# Side-chain swaps in a minibinder for a universal stress protein

The target was a universal stress protein from *Peptococcus simiae*.

Target sequence: MMKHILLPIDGSECALRAVAAANEMALAFGAKVTLLYVIPDPRKEGVIQGQEAMILSESKAAPLARQHLEKAQKSLDPGIQTAISLQKGVVSRTIEKEAASNDYDFIVMGTEGMGSALKRLLLGSVTRHVLEHVTIPVLVIR

Starting binder: MILILEDGNITIEANIKELEKILEFAKKLKKYYPKRKLVVKDGIARLILGKDEKSFEKAFKEYEKEAEKVIDIDDDDFIEKIKK

In silico complex, binder last:
């Protein structure tokens, strides 16, 4: 039964397409949507990205994440029951843990572009991790 | 189970053993994606769902070339067709 959608977002264009798709799915299934933003933990993501993310995450990241979450929430049909979750950690593992620890039936995620017409899905590292480790359906948006 | 949304079409892909789950998911989408065909190859079921005829036929044509079976899921005996 498809009653609860997990919708990870990060403020990117791919995330915007994912929000639009989640809107359509939530209306089709009568499902509620939890919007999840994961602030990367710089100590666990990598040196170069971690240094810049660390500076932002300790003073500015939460307000920016909340801004993205609120914008996404407002773009969803007002009849859809929504919740916001703001977490910090390794992005892919945090999504995996959230999907496993709560009553989600369905994940909506964006992806990067695709190759040929007989194509293998070209995935970002976060999306690939989620597809490999979760057991619930995942909708991938191109 | 993986669902791919591209160009207004959804393709639901999973192992053929999960066909009942694929079909249950697709029933909820019939209002929004009325065009549909099931393609089976190498034990993998791909249910192509479309909003309109033109985009659906374009997407379906790519899968049809490699299909071992193409099945109309509105057919009441579709399980028997899959077993052939």
């Amino acid at each position: 039964m498809m009653k609860h959608i997990l919708l990870p977002i990060d403020g990117s264009e791919c995330a915007l397409r994912a929000v639009a798709a989640a809107n359509e799915m939530a209306l089709a299934f009568g499902a509620k949507v939890t919007l999840l933003y994961v602030i990367p933990d710089p100590r666990k993501e990598g040196v170069i990205q971690g240094q810049e993310a660390m500076i932002l995450s300790e003073s500015k990241a939460a307000p920016l994440a909340r801004q993205h979450l609120e914008k996404a929430q407002k773009s969803l049909d007002p009849g859809i029951q929504t919740a916001i979750s703001l977490q910090k950690g390794v992005v892919s593992r945090t999504i995996e843990k959230e999907a496993a620890s709560n009553d989600y039936d369905f994940i909506v995620m964006g992806t990067e572009g695709m190759g040929s017409a007989l194509k293998r899905l070209l995935l970002g590292s976060v999306t690939r991790h989620v597809l490999e480790h979760v057991t619930i359906p995942v909708l991938v948006i191109r | 189970m993986i669902l791919i949304l591209e160009d207004g079409n959804i393709t639901i892909e999973a192992n053929i053993k999960e066909l009942e789950k694929i079909l249950e998911f697709a029933k909820k989408l019939k209002k929004y994606y009325p065009k549909r065909k099931l393609v089976v190859k190498d034990g993998i079921a791909r249910l192509i769902l479309g909003k309109d005829e033109k985009s659906f036929e374009k997407a379906f044509k790519e899968y049809e070339k490699e299909a071992e079976k193409v099945i109309d899921i509105d057919d009441d005996d579709f399980i028997e067709k899959i077993k052939k």

All structures and outcomes here came from computation, so better and worse refer to predictions rather than measured binding.

## Round 1

L3E+E6I+Y32K scored far below the starting design, which remained the template. No reliable binding pose emerged. In the binder's first strand, Leu3 had rested against target Phe106 and Leu139, while Glu6 had formed a salt bridge with target Arg142; helical Tyr32 had touched target Ala28. Putting a charge against that hydrophobic patch was plausibly costly, though the three effects could not be separated.

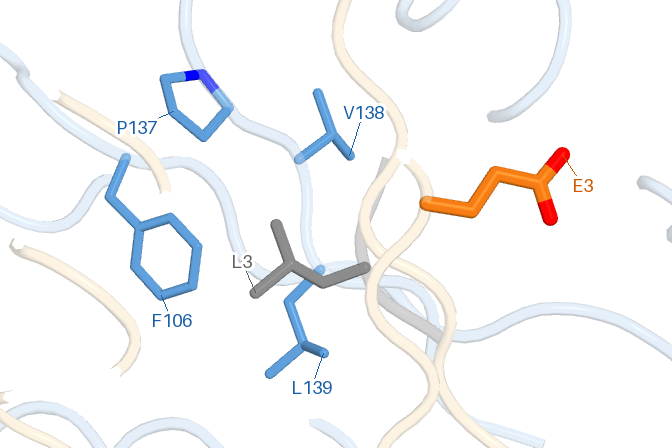
L3E, laid onto the earlier design's pose, near target Phe106 and Leu139, with the old side chain gray, the new one orange and target residues blue. These views use one predicted model apiece and draw its polar contacts as dashes; some don't hold up in repeat predictions, and the text doesn't count them.

## Round 2

F25Y was predicted to bind much more tightly and became the template. From the binder's first helix, both rings packed against target Met2, Phe29 and Phe106. Tyrosine keeps an aromatic face for these nonpolar neighbors and adds a hydroxyl, but the unchanged contacts did not explain the gain.

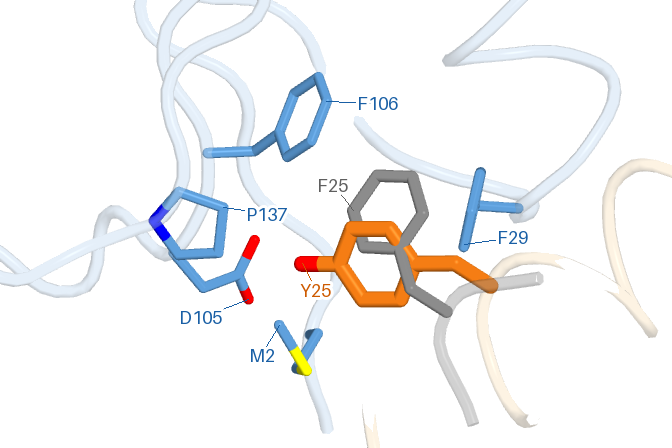
F25Y with target Met2, Phe29 and Phe106.

## Round 3

With L3I+Y25L+Y33F, computed binding fell sharply, and the binder could not be placed with confidence. The swaps reshaped strand residue 3, removed the ring at 25 and took away the hydroxyl of loop residue Tyr33, which had hydrogen-bonded to target Glu24. Any of these could have contributed.

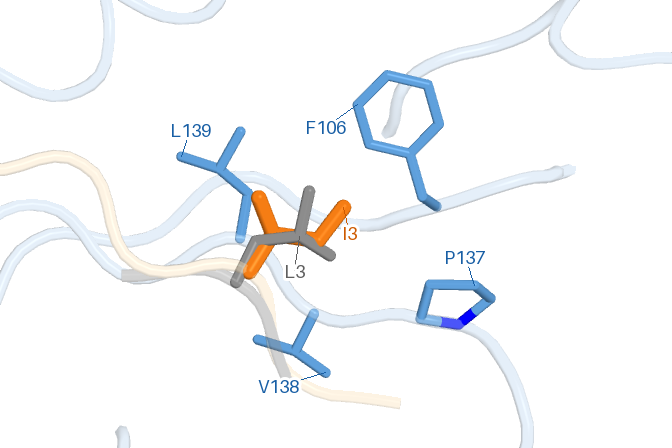
L3I with target Phe106, Pro137 and Leu139.

## Round 4

L23K+Y25F+E62Y scored below the template. Phe25 kept the tyrosine's target partners, position 23 made no lasting contact, and Tyr62 lost the glutamate's faint contacts around target Leu118. Binder Glu24 gained a contact with target Met1. Given round 2, the reversal at 25 was the likeliest cause.

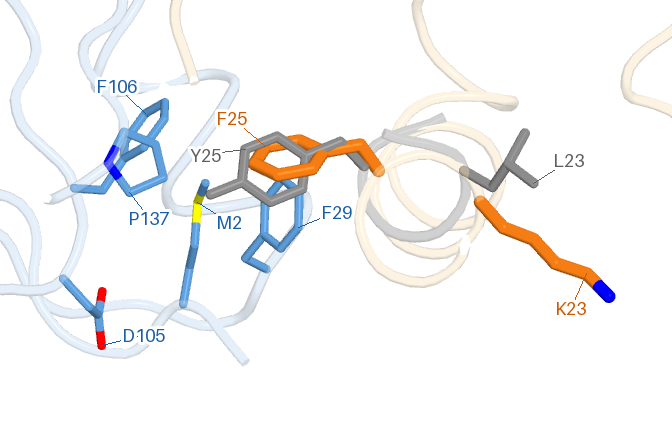
Y25F and L23K with target Met2, Phe29 and Phe106.

## Round 5

Y32R left computed binding about level, and the template stayed. Tyr32 had lain against target Glu24 and Ala28, whereas arginine touched only Glu24. The aromatic ring and its contact with the alanine appeared dispensable.

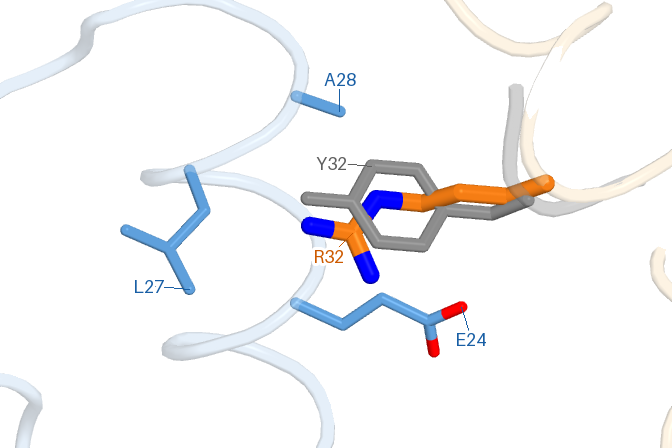
Y32R with target Glu24, Leu27 and Ala28.

## Round 6

L5F+Y33F+Y63F was predicted to bind far more weakly, with no dependable pose. Binder Leu5 had made backbone hydrogen bonds to target Val140 and Arg142 and packed against Ile141, where a ring may have been too bulky. However, Tyr33 also lost its hydroxyl, as did Tyr63, which had only grazed target Leu118.

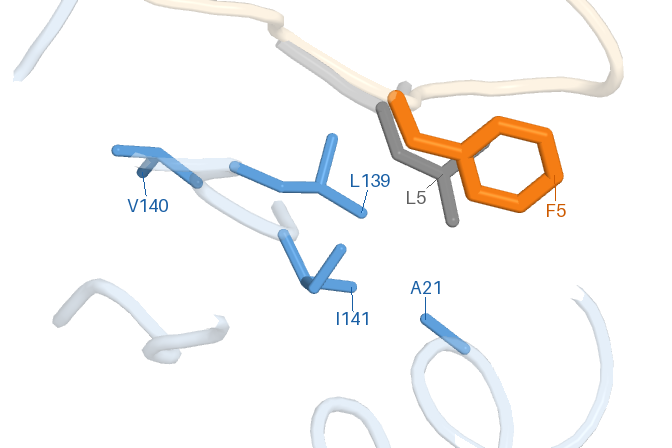
L5F with target Ala21, Leu139 and Ile141.

## Round 7

I4V+K51I+E66Q scored on a par with the template and was not kept. In the binder's strand, the shorter Val4 still touched target Arg142 but no longer Leu121. Ile51 gave up the lysine's salt bridge to target Glu24, Gln66 lost a slight contact with target Lys119, and Tyr25 left target Met2. These contacts seemed expendable, at least in this combination.

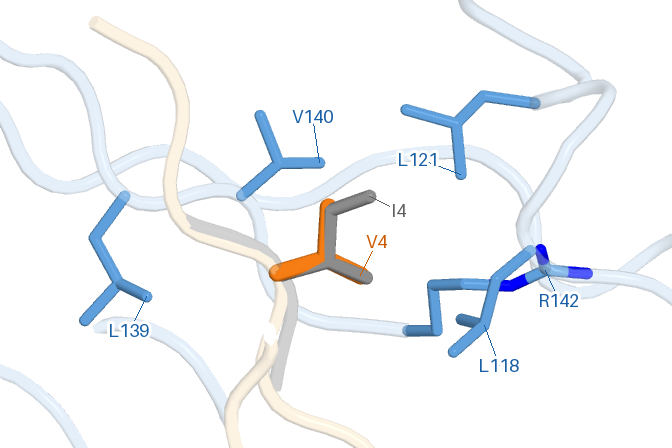
I4V with target Leu121, Val140 and Arg142.

## Round 8

Computed binding went down with I4V+K28W+K51R. Val4 again lost target Leu121, while Arg51 preserved the bridge to target Glu24. Helical Trp28 touched target Lys3 as well as Phe29, but binder Glu6 lost its bridge to target Arg142. Since I4V had been tolerated in round 7, the other swaps were more suspect; the bulky tryptophan may have shifted the binder.

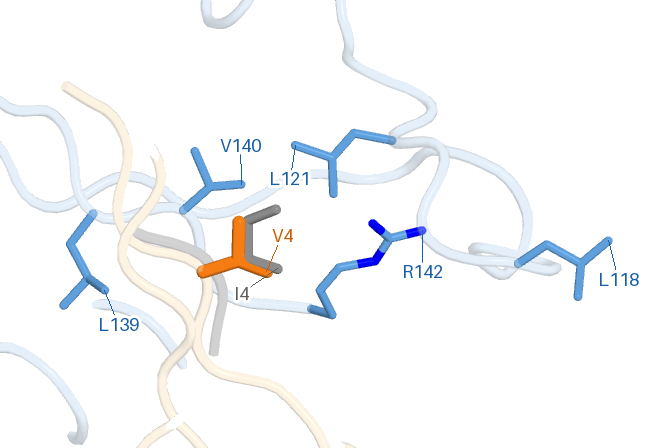
I4V with target Leu118, Leu121 and Arg142.

## Round 9

L3Y+L5Y+Y25Q scored far below the template and yielded no trustworthy pose. Both strand leucines became larger, partly polar rings, while glutamine replaced the ring that had met target Met2, Phe29 and Phe106. With three hydrophobic contact sites disturbed together, no single swap could be blamed.

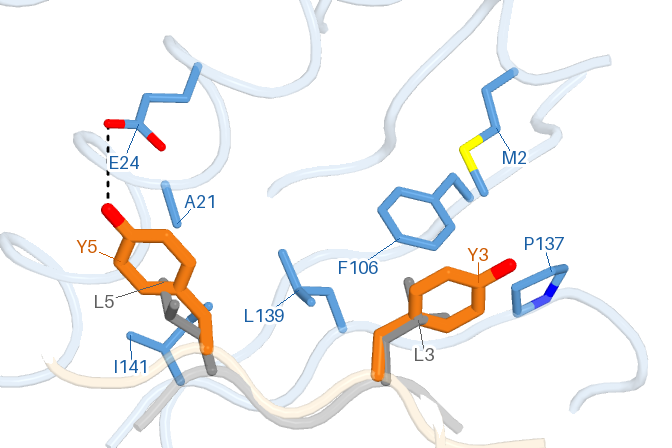
L5Y and L3Y with target Ala21, Phe106, Leu139 and Ile141.

## Round 10

L3I alone sent computed binding steeply down. Ile3 retained the backbone hydrogen bonds to target Val138 and Val140 and the packing on Leu139, but both it and binder Tyr25 lost target Phe106. Isoleucine matches leucine in size yet branches nearer the backbone, which suggested that shape and reach mattered here. This swap might also have sufficed to explain round 3.

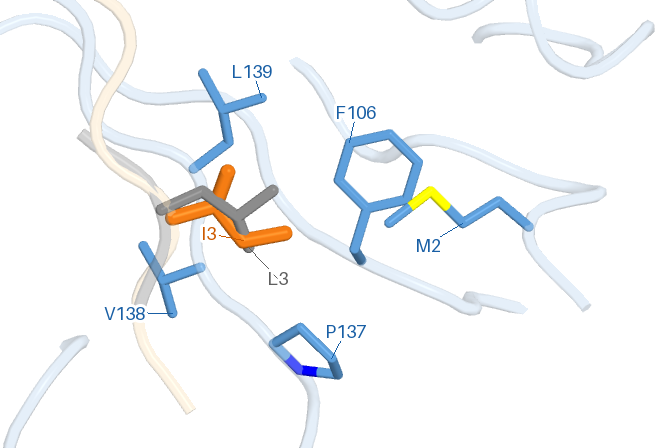
L3I with target Met2, Phe106 and Leu139.

## Round 11

L5K+K21E+Y25F was predicted to bind much more weakly. Lys5 kept the leucine's backbone bonds and its contact with target Ile141, Phe25 kept its neighbors, and Glu21 lost only a marginal contact with target Pro137. The contacts explained little, but the reversal at 25 probably hurt, and a charge beside Ile141 may have added to the cost.

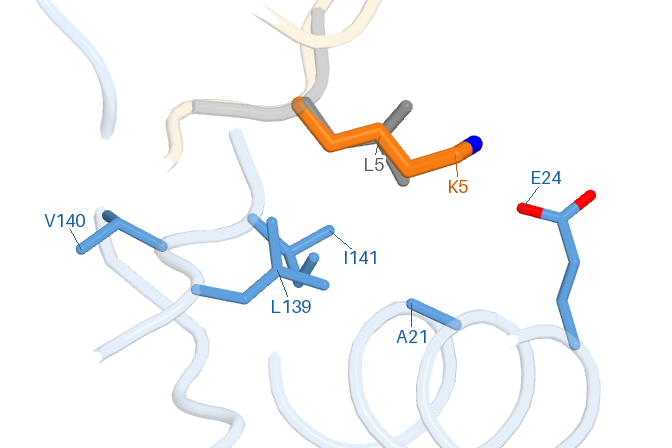
L5K with target Ala21, Leu139 and Ile141.

## Round 12

Y32K made no appreciable difference to computed binding, so Tyr32 stayed. Lysine lost target Ala28 but formed a salt bridge with target Glu24, and the binder's own Glu24 picked up target Met1. The new charge pair brought no net benefit, perhaps because water competes for such partners. The result also made Y32K an unlikely cause of the drop in round 1.

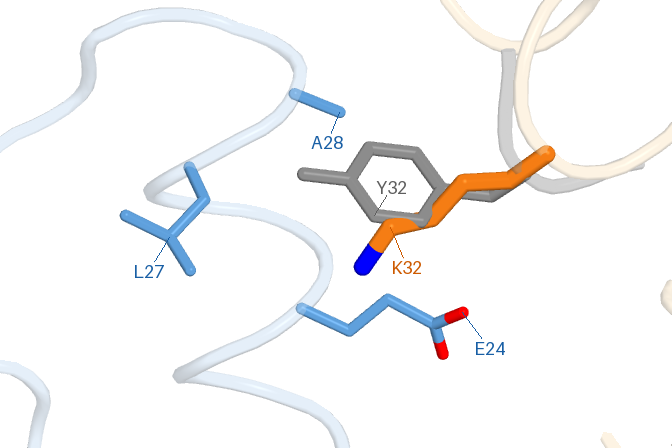
Y32K with target Glu24, Leu27 and Ala28.

## Round 13

M1L+E6K+L29E scored far below the template, leaving the pose uncertain. Binder Met1 had packed on target Pro137 and made a backbone bond to Val138. Lys6 would have put a positive charge beside target Arg142, and Glu29 a negative one where leucine had met target Met25 and Phe29. Either mismatch was a plausible cause.

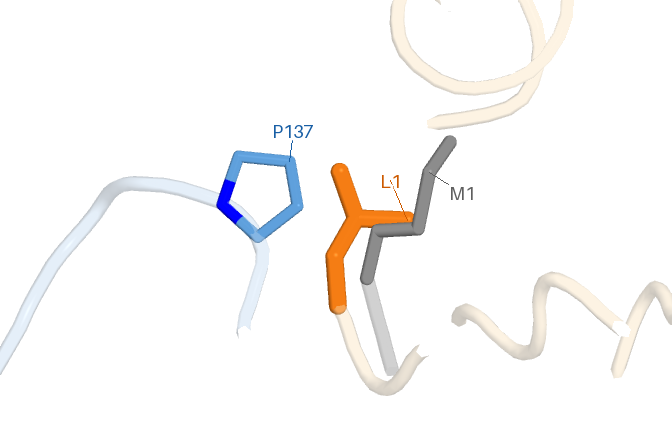
M1L with target Pro137.

## Round 14

Y33M lowered computed binding. Tyrosine had both packed against target Glu24 and hydrogen-bonded to it, whereas methionine made no lasting target contact. Binder Lys51 also lost its bridge to that glutamate. Because that bridge had seemed expendable in round 7, the tyrosine's own interactions were probably the greater loss.

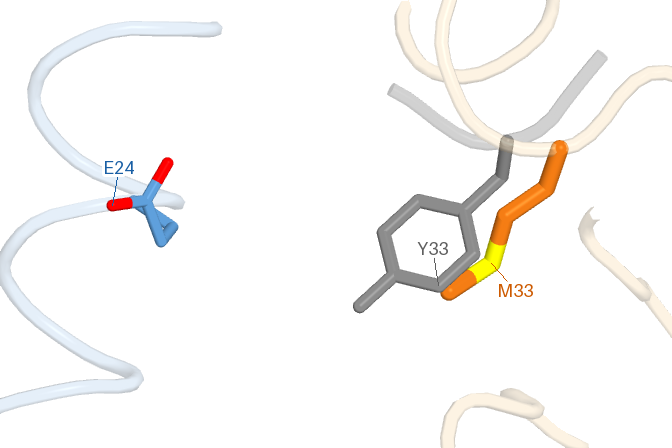
Y33M with target Glu24.

## Round 15

L3F+I16L+K28N scored above the template and replaced it. Phe3 kept the backbone bonds and the packing on target Phe106 and Leu139, and also reached Pro137. Binder Ile4 gained target Val140, while binder Glu24 and Tyr25 gained target Met1. Asn28 touched target Phe29 as lysine had, and loop position 16 stayed off the interface. Fuller coverage of the hydrophobic patch by Phe3 was an attractive explanation, but that swap was never tested alone.

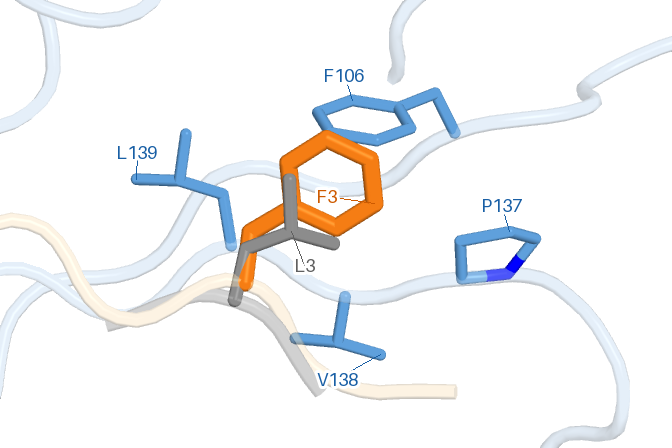
L3F with target Phe106, Pro137 and Leu139.

## Round 16

Y32R+K35Y+L47V scored about the same as the new template and was set aside. Arg32 exchanged target Ala28 for Glu24, and strand positions 35 and 47 made no lasting target contact. A new salt bridge between binder Glu13 and target Arg120 brought no evident gain.

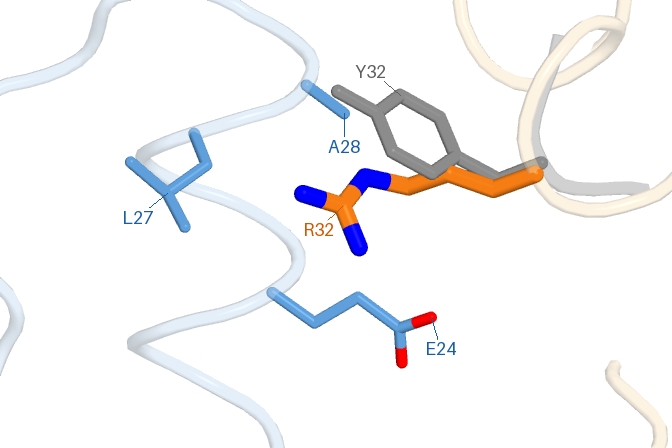
Y32R with target Glu24, Leu27 and Ala28.

## Round 17

Computed binding held steady with E6D, and Glu6 was retained. Although shorter by one carbon, aspartate still packed against target Arg142 and kept the salt bridge, suggesting that either acid could serve.

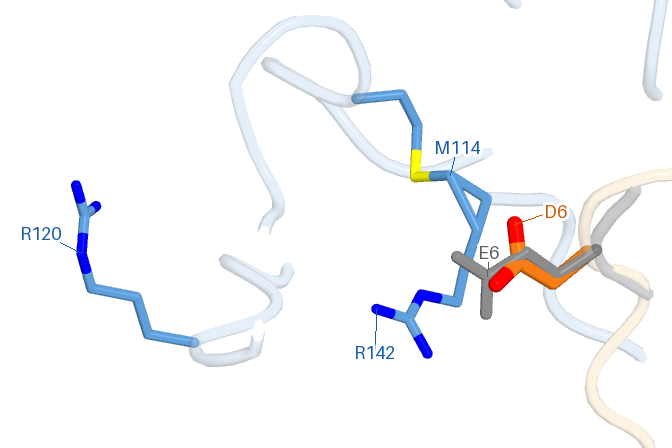
E6D with target Met114, Arg120 and Arg142.

## Round 18

R36P+E64K+K83L was predicted to bind more weakly. None of these positions made lasting target contact before or after, so the interface offered no explanation. Proline lacks a backbone amide hydrogen and may have disturbed the binder's third strand; the two helix swaps also altered its charge.

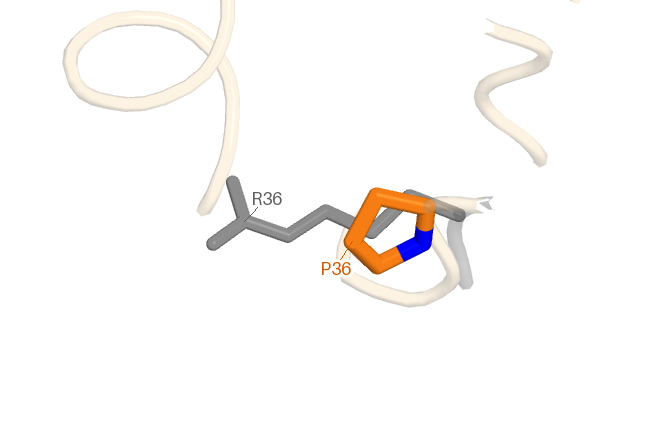
R36P, with no target residue close enough to be drawn.

## The resulting design

The best design was the template from round 15, carrying L3F+I16L+F25Y+K28N. It scored far above the start, and its interface was predicted with confidence.

Final binder: MIFILEDGNITIEANLKELEKILEYAKNLKKYYPKRKLVVKDGIARLILGKDEKSFEKAFKEYEKEAEKVIDIDDDDFIEKIKK

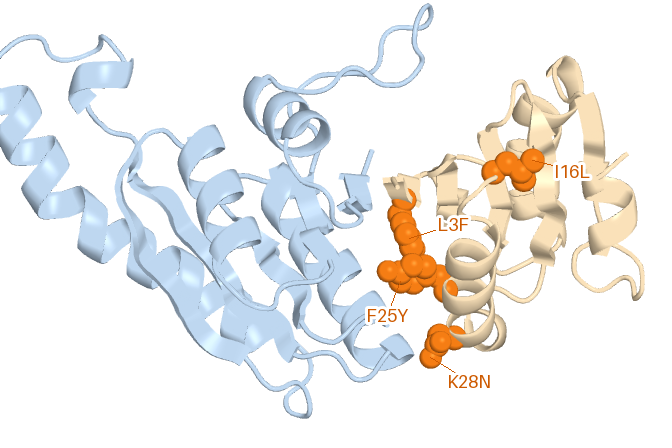
The whole final complex, with the target pale blue, the binder pale orange and side chains that differ from the start as orange spheres.

## What the predictions favored

The predictions favored a binder strand paired with the target's, with binder residues 1, 3 and 5 making backbone hydrogen bonds to target Val138, Val140 and Arg142. Position 3 called for a hydrophobic side chain reaching target Phe106: leucine served, phenylalanine featured in the best design, and isoleucine was strongly disfavored. Leucine at 5, against target Ile141, and glutamate or aspartate at 6, beside target Arg142, were the supported choices.

On the binder's first helix, tyrosine was much preferred to phenylalanine at 25, near target Met2 and Phe29, while Leu29 covered target Met25 and Phe29. In the following loop, Tyr33 supplied a hydrogen bond to target Glu24 and outperformed methionine. Position 32 accepted tyrosine, arginine or lysine, and extra salt bridges offered no clear advantage.

Changes to avoid, on the weaker evidence of combined swaps, included charges at 3, 5 or 29, rings at 5, lysine at 6, tryptophan at 28 and proline within a binder strand.